# Tuning a minibinder against a DUF4304 protein

A phenylalanine on one of the target's strands, with tyrosines and acidic residues nearby, marks the site in this tutorial. The target is a DUF4304 domain-containing protein from Bacteroidota, and the binder is a 63-residue miniprotein.

Target sequence: MIDSDKFQNFVKRTFSFLVTEYGMTLDKEKINGNAFYDIQFRDKDKVISVSLENIENYFQVILFNLNNGQLPDYDDKTRTIHLTELNKKFLTALDKKEFEDNDRQFADIVTEDKTEKQILKSAKDLRLCLKQMNSKRGLPTT

Starting binder: SYEIRKRKIQIGDKEIEMEIKRDPDNPDSPSNIVKIKSSGELTPEEEEELDEIKRNFSKFRRR

This is the structural model for those sequences.
Amino acid sequence: MIDSDKFQNFVKRTFSFLVTEYGMTLDKEKINGNAFYDIQFRDKDKVISVSLENIENYFQVILFNLNNGQLPDYDDKTRTIHLTELNKKFLTALDKKEFEDNDRQFADIVTEDKTEKQILKSAKDLRLCLKQMNSKRGLPTT
Amino acid sequence: SYEIRKRKIQIGDKEIEMEIKRDPDNPDSPSNIVKIKSSGELTPEEEEELDEIKRNFSKFRRR
Repeated sequence: MIDSDKFQNFVKRTFSFLVTEYGMTLDKEKINGNAFYDIQFRDKDKVISVSLENIENYFQVILFNLNNGQLPDYDDKTRTIHLTELNKKFLTALDKKEFEDNDRQFADIVTEDKTEKQILKSAKDLRLCLKQMNSKRGLPTT
Repeated sequence: SYEIRKRKIQIGDKEIEMEIKRDPDNPDSPSNIVKIKSSGELTPEEEEELDEIKRNFSKFRRR
């Protein structure tokens, strides 16, 4: 079981591009013992939740589209998108160079276990997904 | 044909043992917490924290 401090620090480091490249704010750090962790990054339109349920090692990244600044229900499929769905939509047509270029942005991050490897992979995937989402809107500088 | 798994978590200085029921023949089906034992009496704050853990355990698995 990864402890809460290690999870928080690793997520803040690997997902820091949300703050530095996308201007999001680290909004919430929910810690329930050693059983459940949820780190949320927020801007005016969305929340990105990075969560680990440590009982059975269930890790997920969810994008919430906000309604009047409020989180939708987790079941609301019109306002929630899991990273696995983002990956299917935005990553399947990318060439090897785009993955390699993205990997270089994380080259200084060392993982110590399977959970950290999963977190890092998800951060890499999300960064690529967000880049593709911005490119489809005709914003070549983002 | 259900499987029961035992897990231990920690809330404050209390160890919480959980029994989790899952269907090994259908790994996409949700797992359920079916039994909870604590090493000692929980404070009201710890009880609320445990309730939140239980809610999140069920909620996040339904996607």

Every structure here, and every gain, loss or tie, is a computational estimate and has not been measured.

At the start, the binder's first two strands meet target Asn34, Ala35, Ile55 and Glu56. Its helix runs past target Lys30, Asn32 and Phe36, and its closing loop reaches target Tyr58, Tyr74 and His82. Each trial mutates the best design so far, called the parent sequence, and only improvements are carried forward.

## Trial 1: Position 20

Problem: What is the predicted consequence of mutating isoleucine 20 to leucine?

Solution: Probably no change in target engagement. Both isomers pack against target Glu56 from the second strand. Binder Ser31 gains hydrogen bonds to that glutamate while binder Arg7 loses its salt bridge to it, changes that may offset each other.

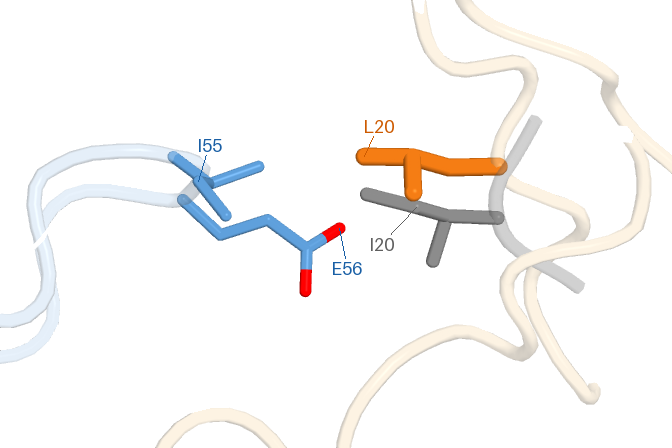
Isoleucine 20 to leucine near target Ile55 and Glu56, with the old side chain gray, the new one orange and target residues blue. Throughout, dashed lines are the polar contacts of just the one model drawn; the discussion ignores those that don't recur across predictions.

## Trial 2: Position 61

Problem: Is complex formation favoured or disfavoured by mutating arginine 61 to glutamine?

Solution: Neither, in the prediction. In the closing loop, arginine forms a salt bridge with target Glu53, whereas neutral glutamine only grazes target Tyr58. The bridge seems dispensable.

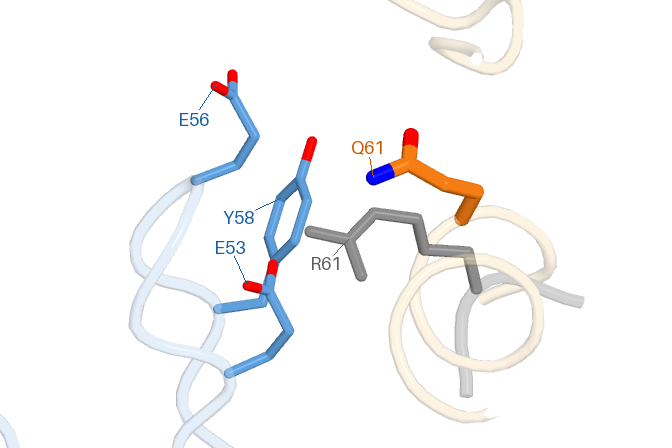
Arginine 61 to glutamine, with target Glu53, Glu56 and Tyr58.

## Trial 3: Position 56

Problem: Does mutating asparagine 56 to isoleucine strengthen predicted binding?

Solution: Yes, and this becomes the parent sequence. The helix asparagine packs against target Phe36, while isoleucine reaches target Tyr74 as well. A hydrocarbon side chain plausibly suits these rings better than a polar amide. Binder Arg55 also gains a salt bridge with target Asp73, though it nears the like charge of target Lys30, and binder Glu52 lets go of target Asn32.

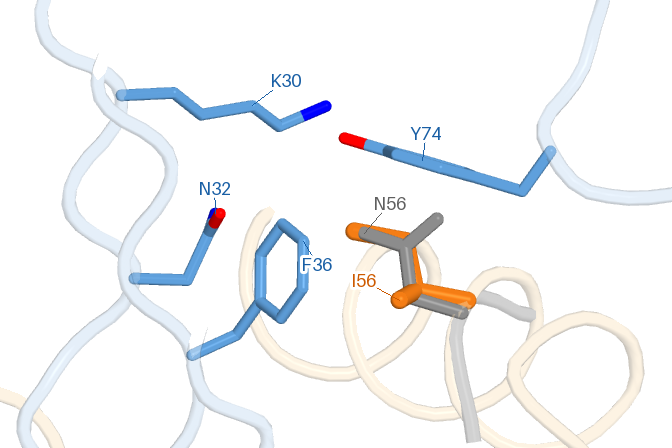
Asparagine 56 to isoleucine, with target Lys30, Asn32, Phe36 and Tyr74.

## Trial 4: Position 60

Problem: Does the phenylalanine 60 to arginine variant outperform the parent sequence?

Solution: No, it is predicted to underperform. Just past the helix, the phenylalanine nestles among target Phe36, Ser51, Glu53, Tyr58, Gln60 and Tyr74. Arginine keeps the packing on Phe36 and Tyr74, adding a salt bridge to target Asp38 and a hydrogen bond from its backbone to Tyr74. These apparently cannot replace the ring's broad fit.

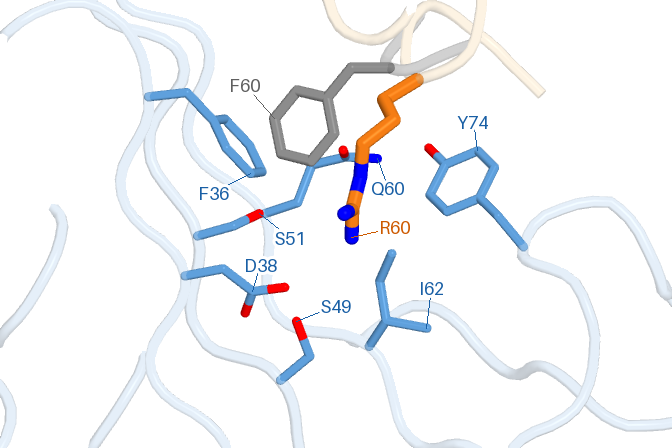
Phenylalanine 60 to arginine, with target Phe36, Asp38, Ser51, Gln60 and Tyr74.

## Trial 5: Positions 52 and 53

Problem: If glutamate 52 is mutated to aspartate and isoleucine 53 to threonine, does binding suffer?

Solution: No, predicted binding improves, and the pair joins the parent sequence. The shorter aspartate keeps the salt bridge with target Lys30 and adds a hydrogen bond to target Asn32. Threonine trades isoleucine's packing on target Asn32 and Ala35 for its own hydrogen bond to Asn32. Small polar groups on this turn of the helix may suit that amide, but neither mutation can be credited alone.

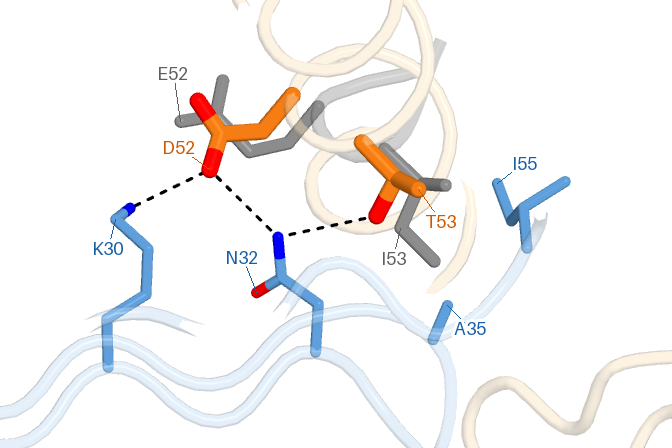
Glutamate 52 to aspartate and isoleucine 53 to threonine, with target Lys30, Asn32 and Ala35.

## Trial 6: Position 10

Problem: Does mutating glutamine 10 to isoleucine make the association less stable?

Solution: No, computed stability is about the same. This first-strand residue hydrogen bonds to target Asn34 through its backbone, which either side chain can support. Isoleucine adds packing on Asn34 without evident benefit.

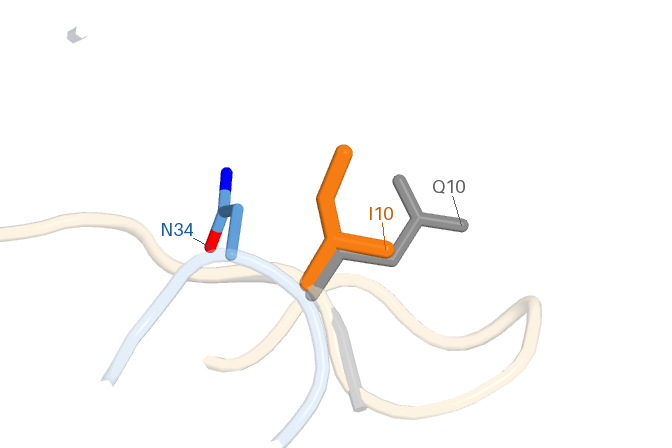
Glutamine 10 to isoleucine, with target Asn34.

## Trial 7: Position 63

Problem: What does mutating arginine 63 to glutamine do to target engagement?

Solution: Engagement is predicted to stay level. The terminal arginine hydrogen bonds to target Thr80, packs against Thr80 and His82, and forms a salt bridge with target Glu85. Glutamine makes no lasting contact, so those interactions may be worth little at a mobile chain end.

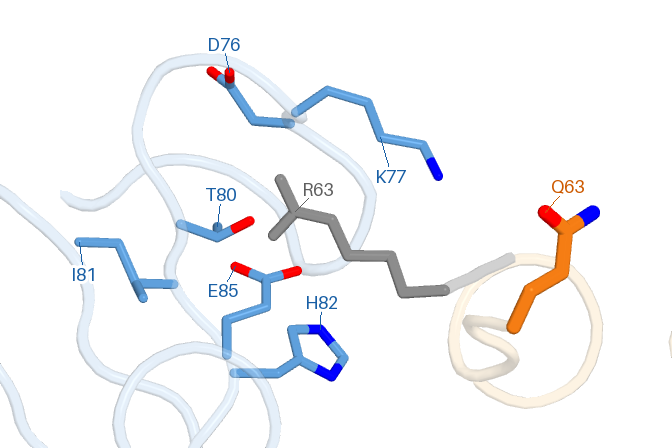
Arginine 63 to glutamine, with target Thr80, His82 and Glu85.

## Trial 8: Position 49

Problem: Is complex formation favoured or disfavoured by mutating glutamate 49 to glutamine?

Solution: Neither, according to the model. Both helix residues lie against target Asn32, and glutamine adds a hydrogen bond to the backbone of target Ile31. Trading the charge for an amide seems to make little difference.

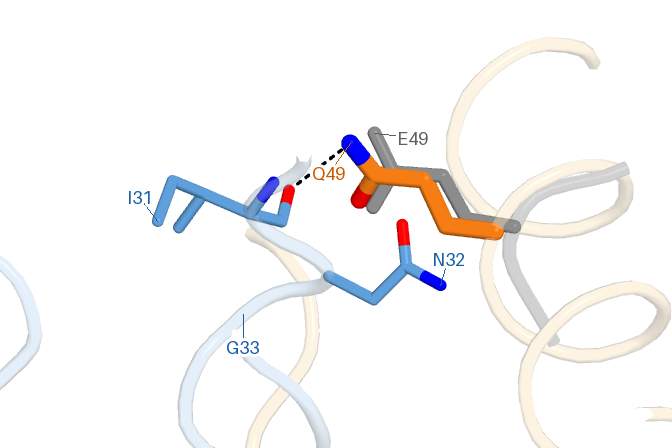
Glutamate 49 to glutamine, with target Ile31, Asn32 and Gly33.

## Trial 9: Position 63

Problem: Does mutating arginine 63 to glutamate strengthen binding?

Solution: No, predicted binding stays about the same. Reversing the charge removes the contacts with target Thr80, His82 and Glu85, and the residue's backbone hydrogen bonds to target Tyr58 instead. Binder Arg61 takes up His82, suggesting an adaptable tail.

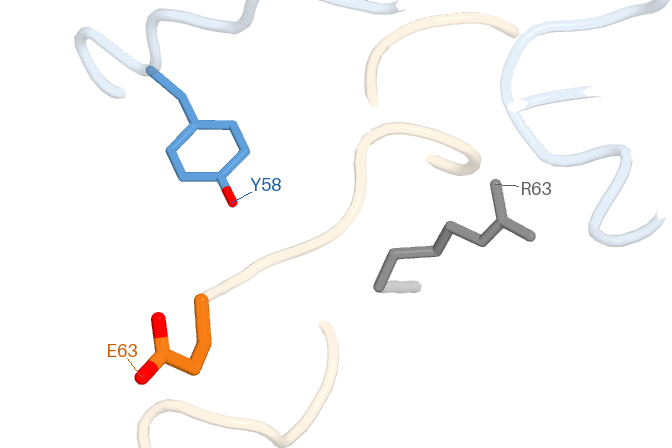
Arginine 63 to glutamate near target Tyr58, with the old binder laid onto the new pose.

## Trial 10: Position 63

Problem: Does the arginine 63 to tyrosine variant outperform the parent sequence?

Solution: No, its predicted performance is on par. Tyrosine still packs against target His82 and bonds through its backbone to target Tyr58, but gives up target Thr80 and Glu85. Basic, amide, acidic and aromatic residues all fare alike here.

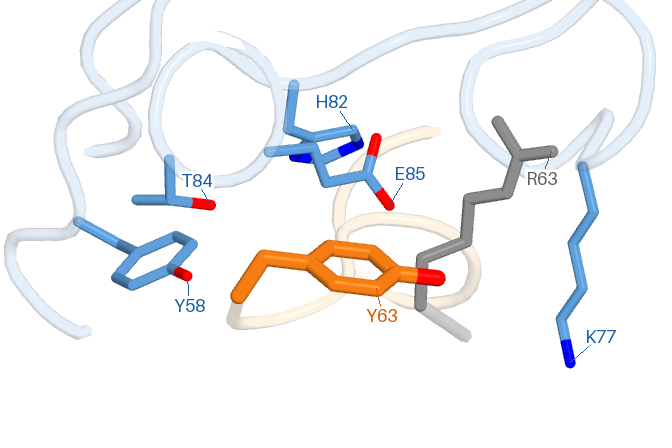
Arginine 63 to tyrosine near target Tyr58, His82 and Glu85, with the old binder laid onto the new pose.

## Trial 11: Positions 49 and 57

Problem: If glutamate 49 is mutated to phenylalanine and phenylalanine 57 to methionine, does binding suffer?

Solution: Yes, predicted binding suffers greatly. The new ring at 49 only brushes target Asn32, where glutamate packs against it. Further along the helix, methionine keeps phenylalanine's contacts with target Glu53 and Ile55 but loses target Glu56. Poorer packing at either position could be responsible, and this trial cannot separate them.

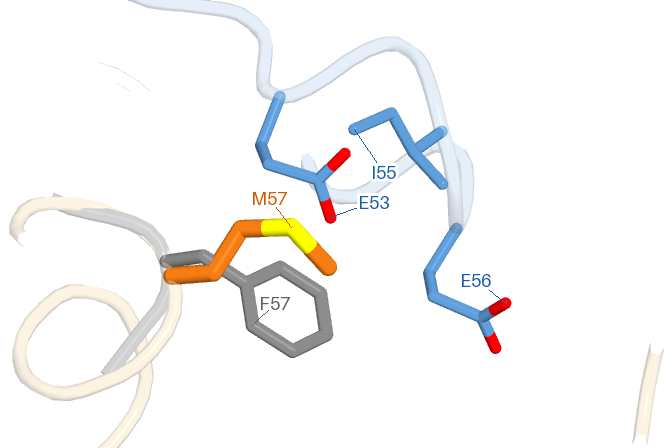
Phenylalanine 57 to methionine, with target Glu53, Ile55 and Glu56.

## Trial 12: Positions 20 and 57

Problem: Does mutating isoleucine 20 to phenylalanine and phenylalanine 57 to lysine make the association less stable?

Solution: No, modelled stability is about the same. Phenylalanine 20 keeps isoleucine's packing on target Ile55 and Glu56. Lysine 57 still lies against Ile55, and replaces ring packing on target Glu53 and Glu56 with salt bridges. Its hydrocarbon stem and positive tip may suit this mixed surface, although the new ring at 20 could be masking a loss.

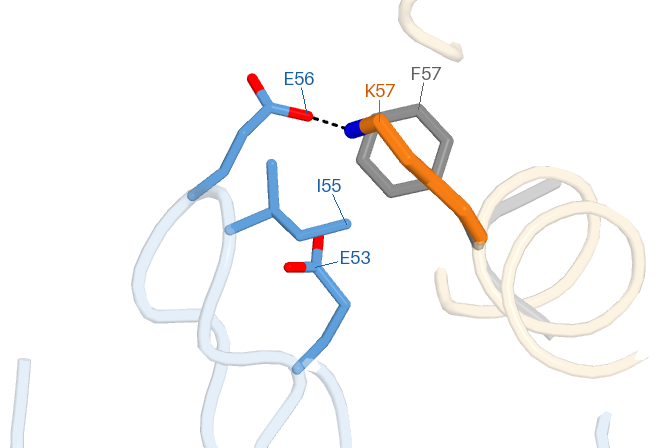
Phenylalanine 57 to lysine, with target Glu53, Ile55 and Glu56.

## Trial 13: Position 56

Problem: What is the consequence of mutating isoleucine 56 to methionine?

Solution: Probably no change in predicted engagement. Methionine loses isoleucine's contact with target Lys30 but still packs against target Phe36 and Tyr74. Together with trial 3, this suggests that a nonpolar side chain against those rings matters more than its exact shape.

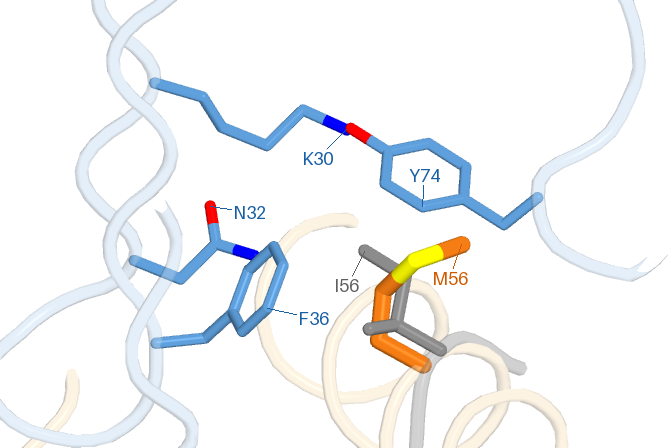
Isoleucine 56 to methionine, with target Lys30, Phe36 and Tyr74.

## Trial 14: Positions 9 and 52

Problem: Is complex formation favoured or disfavoured by mutating isoleucine 9 to histidine and aspartate 52 to serine?

Solution: It is strongly disfavoured in the prediction. On the first strand, histidine keeps isoleucine's contact with target Ala35 and adds target Ile55, placing a polar ring against nonpolar groups. Serine hydrogen bonds to target Lys30 and Asn32 but cannot form aspartate's salt bridge with Lys30. Binder Arg7 also loses its hydrogen bond to the Ile55 backbone, and binder Arg55 its bridge to target Asp73. Either mutation, or both, may be responsible.

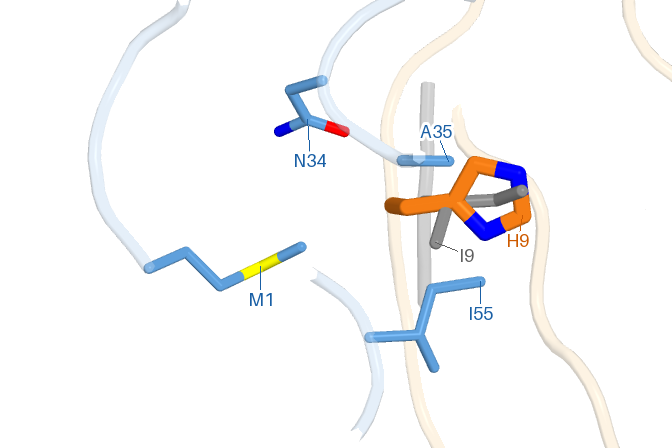
Isoleucine 9 to histidine, with target Asn34, Ala35 and Ile55.

## Trial 15: Position 61

Problem: Does mutating arginine 61 to methionine strengthen binding?

Solution: No, predicted binding gets weaker. Arginine bridges to target Glu53 and packs against target Glu56 and Tyr58, while methionine offers only a hydrogen bond from its backbone to target Gln60. Since glutamine gives up the bridge harmlessly, the cost may come from putting a nonpolar side chain in acidic surroundings.

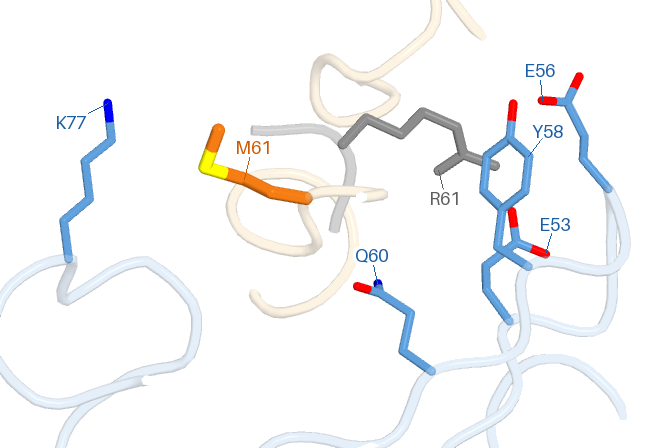
Arginine 61 to methionine, with target Glu53, Glu56, Tyr58 and Gln60.

## Trial 16: Position 61

Problem: Does the arginine 61 to serine variant outperform the parent sequence?

Solution: No, computed performance is on par. Serine loses the bridge to target Glu53 and the packing on target Glu56, and makes only glancing contact with target Tyr58. As with glutamine, a polar residue seems sufficient.

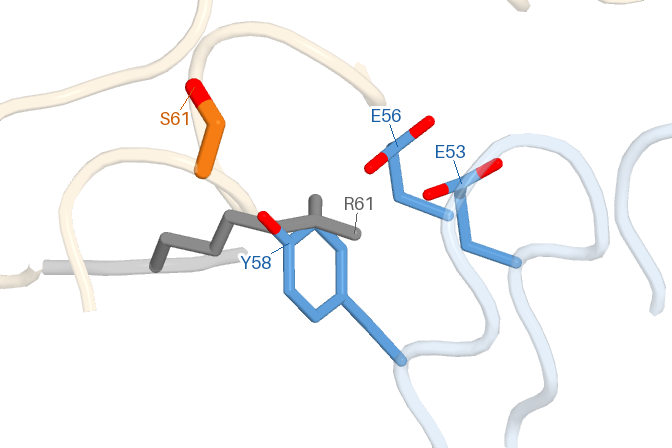
Arginine 61 to serine, with target Glu53, Glu56 and Tyr58.

## Trial 17: Position 49

Problem: If glutamate 49 is mutated to isoleucine, does binding suffer?

Solution: No, predicted binding improves, and the mutation is kept. Both residues pack against target Asn32, so the contacts do not explain the gain. Charge removal alone is an unlikely cause, since glutamine makes no difference. A compact nonpolar side chain may simply sit better here.

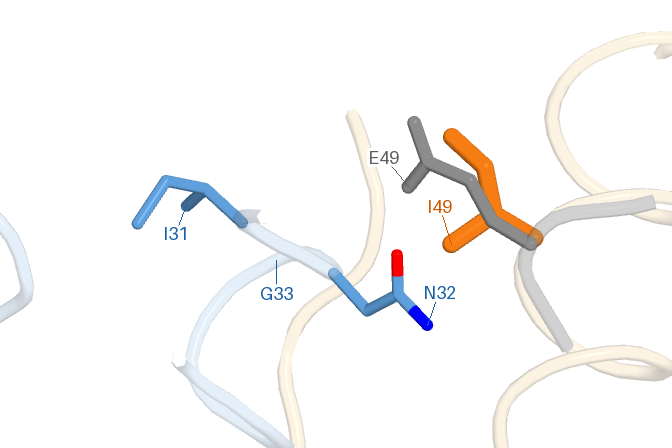
Glutamate 49 to isoleucine, with target Ile31, Asn32 and Gly33.

## What the target wants

The best design carries Ile49, Asp52, Thr53 and Ile56, all on the helix. It is predicted to bind far better than the start, with a confidently modelled interface.

Final binder: SYEIRKRKIQIGDKEIEMEIKRDPDNPDSPSNIVKIKSSGELTPEEEEILDDTKRIFSKFRRR

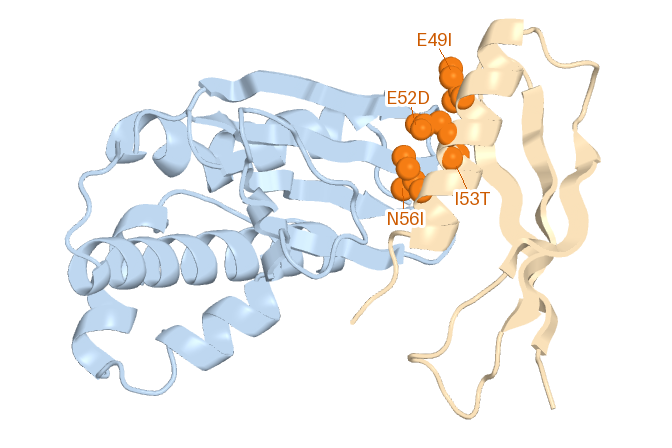
The final complex, with the target pale blue, the binder pale orange and the side chains that differ from the start as orange spheres.

The predictions favour nonpolar packing around target Phe36 and Tyr74, from isoleucine or methionine at binder position 56 and phenylalanine at 60. Near target Lys30 and Asn32, they favour isoleucine at 49 and the pairing of Asp52 with Thr53. Binder Arg7, Ile9 and Phe57 cover the region around target Ala35, Ile55 and Glu56, while position 10 holds target Asn34 through its backbone.

Positions 10, 20 and 63 tolerate the replacements tried, and position 61 accepts polar residues with or without charge. The predictions argue against arginine at 60, methionine at 61, and the combinations of Phe49 with Met57 and His9 with Ser52. Overall, they favour a close fit to the target's aromatic patch and polar partners for Lys30 and Asn32 over salt bridges from the binder's tail.